The target is an XRE family transcriptional regulator from Staphylococcus, or one domain of it: MEYRNLENLKETLLEHAQELLKGLRNSEYTVQEISESSGIHQQQIYAYKDNRRNINNARFETLIKFENAYIYINNKQN
The starting binder is a nanobody of 116 residues, numbered sequentially: EVQLVESGGGLVQAGGSLGLSCSASGLTGPIFAMGWYRQAPGKQREFVARILTSGYTKYADTVKGRFTISRDNAKNTVYLQMNSLKPEDTAVYYCSSVDISPNEYWGQGTLVTVSS

Proteins of this family typically bind DNA through a helix-turn-helix fold. The nanobody sits against two stretches of the target, one near its start (Asn5 to His16) and one near its end (Phe60 to Ile71), both largely helical. Leu6, Leu9, Leu13, Phe60 and Ile64 offer a greasy surface, which the binder covers with Phe32 and Ala33 of CDR1 and with Val98, Ile100 and Pro102 of CDR3. Polar and charged groups surround it: Asn5, Asn8, Lys10, Thr12, His16 and Glu67. Here the binder's Tyr37 and Arg50 hydrogen-bond to Asn5 and Asn8, Tyr56 and Lys58 to His16 and Thr12, and Glu104 to the backbone of Leu6. Structures and changes in binding alike are computed here, not measured.

## Leu52 and Ser54

The first candidate carries tryptophan in place of Leu52 and phenylalanine in place of Ser54, both in CDR2. In the starting design Leu52 lies against the target's Glu67, and Ser54 against Ile71. The double mutant should bind the target less avidly than the running best, which remains the starting design. Neither new side chain can be placed reliably. Two large aromatic rings may be too bulky for this edge of the site, though the pair does not show which one matters more.

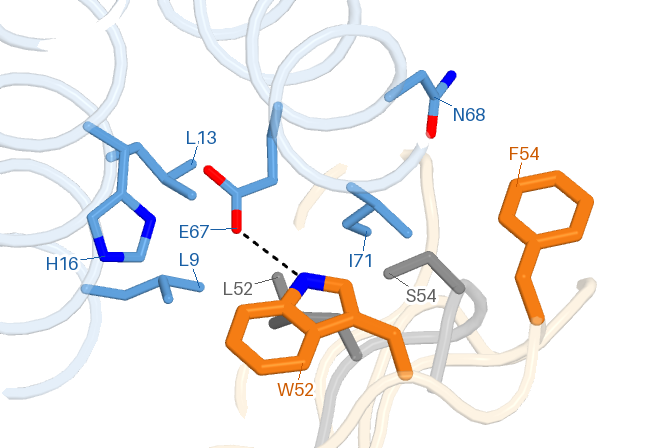
Tryptophan in place of Leu52 and phenylalanine in place of Ser54 (new side chains orange, old ones gray), near the target's Leu9, Leu13, His16, Glu67, Asn68 and Ile71 (blue). Throughout, dashed lines are the polar contacts of just the one model drawn; the discussion ignores those that don't recur across predictions.

## Phe32 and Glu104

The next candidate has aspartate in place of Phe32 and methionine in place of Glu104. Phe32, in CDR1, covers Leu9, Leu13, Phe60 and Ile64 of the target; Glu104, in CDR3, touches Asn5 and Leu6 and hydrogen-bonds to the backbone of Leu6. This variant is a drop: it is predicted to bind the target worse, and the starting design is kept. The model settles on no dependable position for either residue. A likely reason is that aspartate brings charge to a greasy patch while methionine cannot replace glutamate's hydrogen bond, but the two effects are not separated.

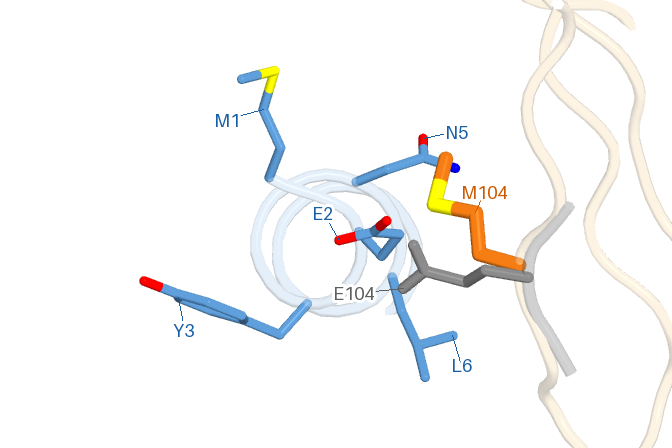
Methionine in place of Glu104, laid onto the earlier design's pose, near the target's Met1, Glu2, Tyr3, Asn5 and Leu6.

## Lys58, to histidine

Lys58 in CDR2 hydrogen-bonds to the target's Thr12, and this candidate puts histidine in its place. When introduced into this binder, the mutation is expected to have about no effect on binding to the target, so the running best does not change. Histidine makes only slight contact with Thr12, His16 and Glu67. The lysine's hydrogen bond probably contributes little.

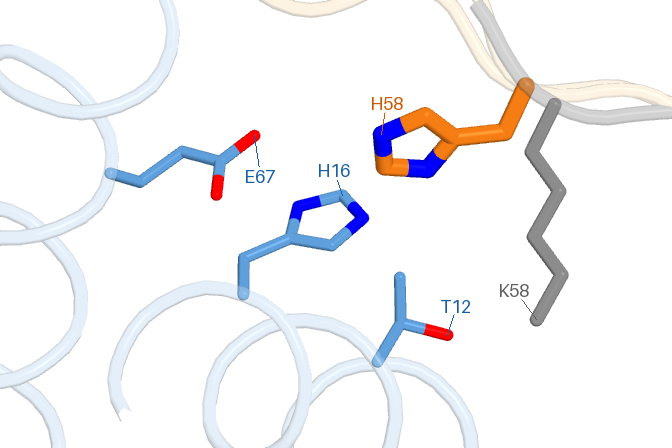
Histidine in place of Lys58, near the target's Thr12, His16 and Glu67.

## Val98, to alanine

Val98 sits in CDR3 over Leu6, Leu9 and Phe60 of the target. Here alanine takes its place. The mutant should, by prediction, bind the target less avidly than the running best, and it is set aside. Alanine's position is not resolved with any confidence. The smaller side chain presumably covers less of the greasy surface.

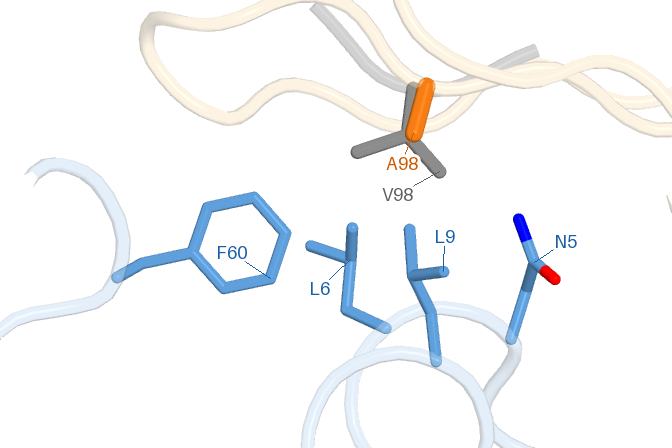
Alanine in place of Val98, near the target's Asn5, Leu6, Leu9 and Phe60.

## Val98, to isoleucine

The same valine, with the same three neighbors, is now replaced by isoleucine. This variant is a keeper: it is predicted to bind the target far better, and it becomes the running best. Ile98 lies against Asn5, Leu6 and Leu9, and the binder's Arg45 now reaches Tyr3. Isoleucine is one carbon larger than valine and equally greasy, so fuller coverage of the leucines is a plausible cause, in keeping with the alanine result.

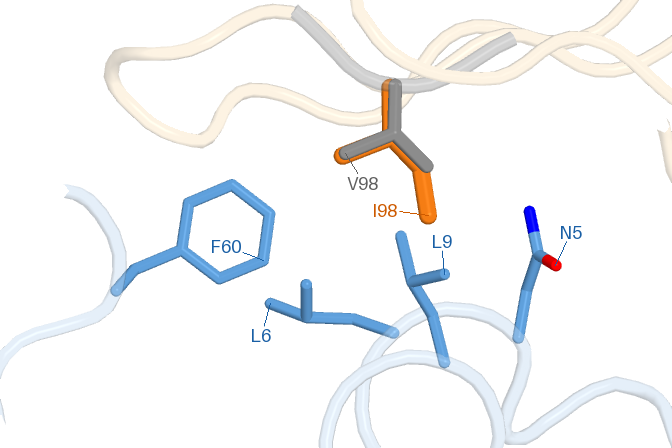
Isoleucine in place of Val98, near the target's Asn5, Leu6, Leu9 and Phe60.

## Lys58, to glutamate

In the new running best, Lys58 makes only marginal contact with Thr12. This candidate has glutamate in place of Lys58, a reversal of charge. When introduced into this binder, it should leave binding to the target about the same, and the isoleucine design is retained. Glu58 hydrogen-bonds to Thr12, while Arg45 loses its contact with Tyr3. Thr12 is uncharged, which may be why either sign of charge is accepted beside it.

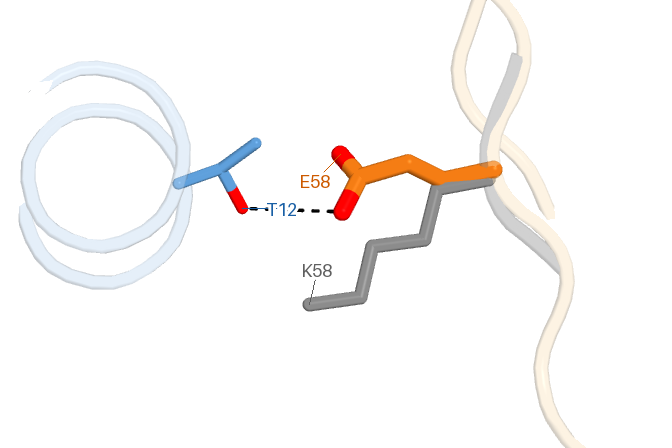
Glutamate in place of Lys58, near the target's Thr12.

## Leu52 and Pro102, to aromatics

This candidate has phenylalanine in place of Leu52 and tyrosine in place of Pro102. Leu52 touches Glu67; Pro102, in CDR3, rests on Leu6 and Phe60. The double mutant should bind the target far less avidly than the running best, by prediction, and is not carried forward. Neither ring has a trustworthy position in the model. Bulk may again be the trouble, but the pair leaves open at which position.

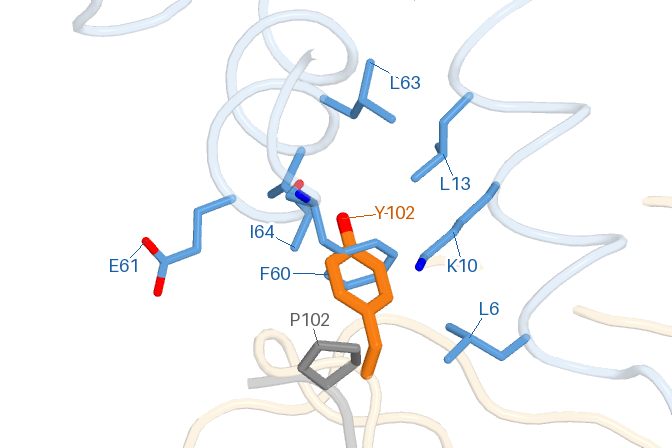
Tyrosine in place of Pro102, laid onto the earlier design's pose, near the target's Leu6, Lys10, Leu13, Phe60, Glu61, Leu63 and Ile64.

## Lys58 and Pro102, to glutamate

Two glutamates enter together, in place of Lys58 and of Pro102. Before the change, Lys58 grazes Thr12 and Pro102 covers Leu6 and Phe60. This variant is a gain: it is predicted to bind the target better, and it is the new running best. Glu102 forms a salt bridge with the target's Lys10 and still touches Phe60; Glu58 barely meets Thr12; Glu104 adds a hydrogen bond to Asn5. Since glutamate at 58 alone changed little on this same background, the benefit probably comes from Glu102, whose negative charge suits the lysine.

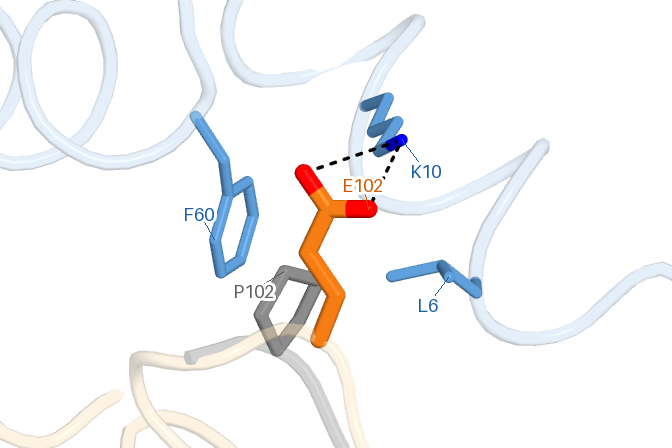
Glutamate in place of Pro102, near the target's Leu6, Lys10 and Phe60.

## Thr53

Thr53 in CDR2 has no lasting contact with the target, and serine now takes its place. When introduced into this binder, the mutation is predicted to have about no effect on binding to the target, and the running best stands. Serine finds no lasting contact either, as might be expected of a small polar swap away from the interface.

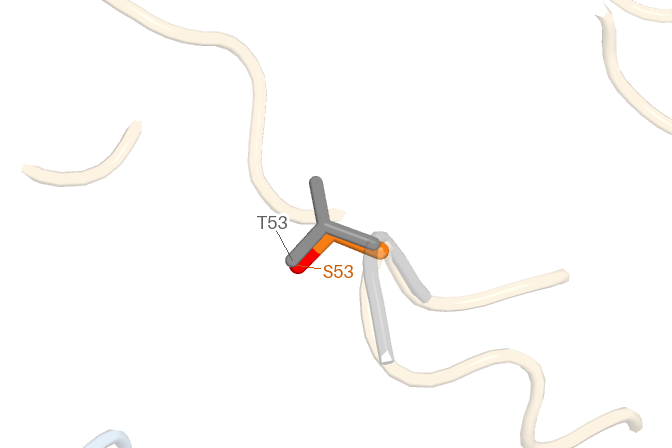
Serine in place of Thr53, with no target residue close enough to be drawn.

## Phe32 and Leu52

This candidate combines valine in place of Phe32 with histidine in place of Leu52. Phe32 covers Leu9, Leu13 and Ile64, and Leu52 touches Leu9 and Glu67. The double mutant should bind the target more avidly than the running best, according to the prediction, and it takes over that role. Val32 rests on Phe60 and Ile64; His52 touches Leu9 and Thr12 and hydrogen-bonds to Glu67. Nearby, Ile100 gains Glu61, while Arg50 loses Leu9 and Glu104 shifts from Asn5 to Leu6. The polar histidine may suit Glu67 better than leucine did, but the two mutations' shares cannot be told apart.

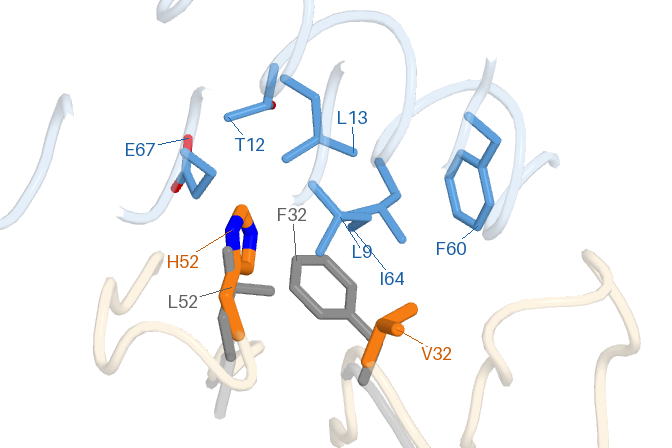
Valine in place of Phe32 and histidine in place of Leu52, near the target's Leu9, Thr12, Leu13, Phe60, Ile64 and Glu67.

## Thr28 and Ser101

Lysine is placed at two positions, for Thr28 in CDR1 and for Ser101 in CDR3. Neither original residue holds a steady contact with the target. This variant is no gain and no loss: its predicted binding is about the same, and the running best is kept. Both lysines also stay clear of any steady contact, which would explain the small effect.

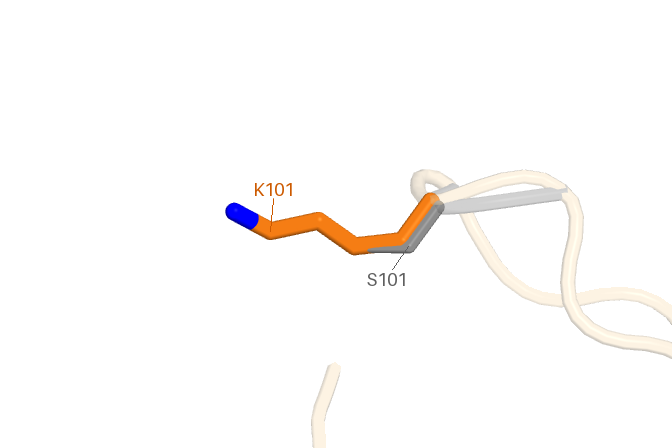
Lysine in place of Ser101, with no target residue close enough to be drawn.

## Gly29 and Ser101

Here valine replaces Gly29 in CDR1, and lysine again replaces Ser101. Both old residues lack steady contact with the target. When introduced into this binder, the pair is expected to have about no effect on binding to the target, and nothing is carried forward. Val29 remains out of contact and Lys101 only brushes Glu61, while Glu104 loses its hydrogen bond to the backbone of Leu6. The contacts do not show why that loss costs so little.

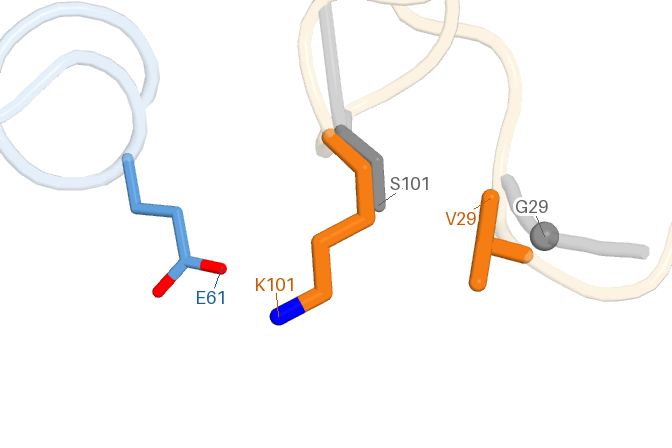
Lysine in place of Ser101 and valine in place of Gly29, near the target's Glu61.

## Arg50 and Ile98

This candidate has serine in place of Arg50 and phenylalanine in place of Ile98. Arg50, in CDR2, hydrogen-bonds to Asn5; Ile98 lies against Asn5, Leu6 and Leu9. The double mutant should, by prediction, bind the target far less avidly than the running best, which is unchanged. Neither replacement is positioned with confidence. Serine is too short to match arginine's reach and phenylalanine may be too large for its place, but the pair does not divide the blame.

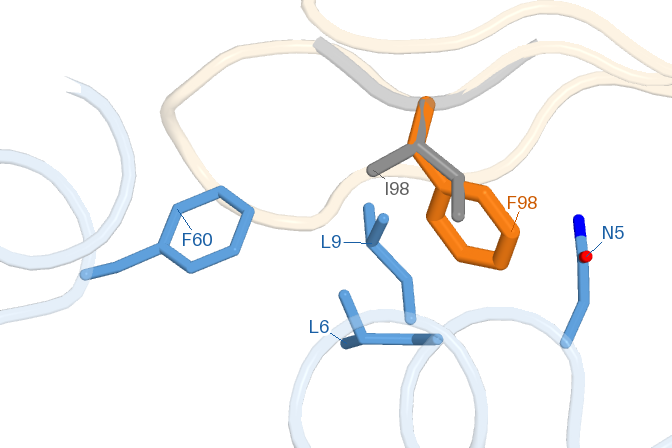
Phenylalanine in place of Ile98, laid onto the earlier design's pose, near the target's Asn5, Leu6, Leu9 and Phe60.

## Ala33 and Asp99

Leucine replaces Ala33 in CDR1, and phenylalanine replaces Asp99 in CDR3. Ala33 rests on Leu9, and Asp99 skims Phe60. This variant is a clear drop: it is predicted to bind the target far worse, and it is rejected. Both new residues keep their predecessors' contacts, but His52 loses its hydrogen bond to Glu67, and Glu104 trades Leu6 for Asn5. The larger side chains may push their neighbors out of place; the contacts do not say which is responsible.

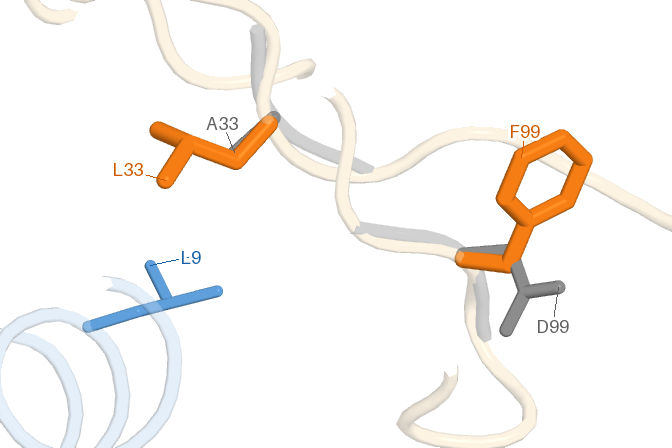
Leucine in place of Ala33 and phenylalanine in place of Asp99, near the target's Leu9.

## Arg50, to asparagine

Arg50 again hydrogen-bonds to Asn5, and asparagine alone now takes its place. When introduced into this binder, the mutation is predicted to impair binding to the target, so the running best remains. Asn50 has no steady contact, and the binder's Trp106 also lets go of Asn5. Asparagine is polar but much shorter than arginine, and probably cannot reach.

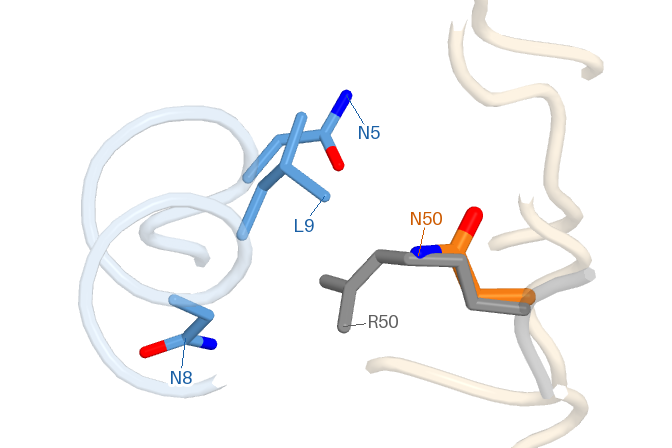
Asparagine in place of Arg50, near the target's Asn5, Asn8 and Leu9.

## Glu102

Glu102 holds its salt bridge with Lys10 and touches Leu6 and Phe60. This candidate has tyrosine in its place. The mutant should bind the target far less avidly than the running best, by prediction, and is discarded. The tyrosine has no dependable position. It carries no negative charge to pair with Lys10, which is the likeliest reason.

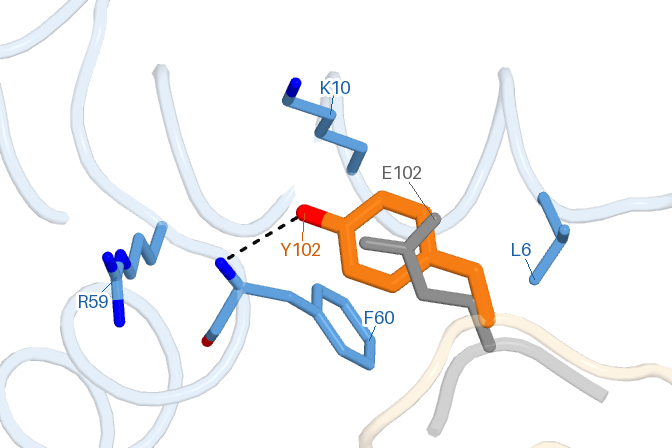
Tyrosine in place of Glu102, near the target's Leu6, Lys10, Arg59 and Phe60.

## The overall best and what the target wants

The overall best is the candidate that brought in Val32 and His52, on top of Ile98, Glu58 and Glu102. It is predicted to bind far better than the starting design: EVQLVESGGGLVQAGGSLGLSCSASGLTGPIVAMGWYRQAPGKQREFVARIHTSGYTEYADTVKGRFTISRDNAKNTVYLQMNSLKPEDTAVYYCSSIDISENEYWGQGTLVTVSS

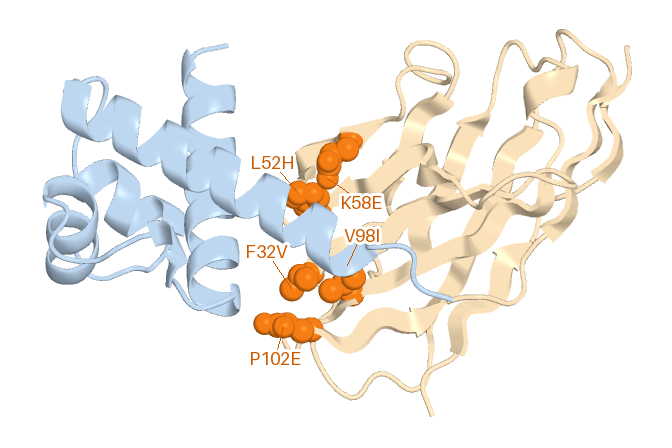
The whole final complex, with the target in pale blue, the binder in pale orange and the side chains that differ from the start as orange spheres.

The predictions favor a greasy center with a polar, charged rim. Position 98 wants a branched, greasy side chain against Leu6 and Leu9: isoleucine is favored over valine, and valine over alanine, while phenylalanine is doubtful, having been tried only alongside a change at Arg50. Position 102 favors glutamate opposite Lys10, and tyrosine there is best avoided. Position 50 favors arginine, long enough to reach Asn5.

Other lessons are less certain, because the mutations came in pairs. Valine at 32 and histidine at 52 are favored together, whereas aspartate at 32 and tryptophan or phenylalanine at 52 appear only in candidates that lose. Glu104 and the small Ala33 seem worth keeping for the same reason. Position 58 tolerates lysine, histidine or glutamate, and positions 28, 29, 53 and 101 appear to matter little. Tyr37, Tyr56 and Trp106 also touch the target throughout the start and final models, but no mutation tests them.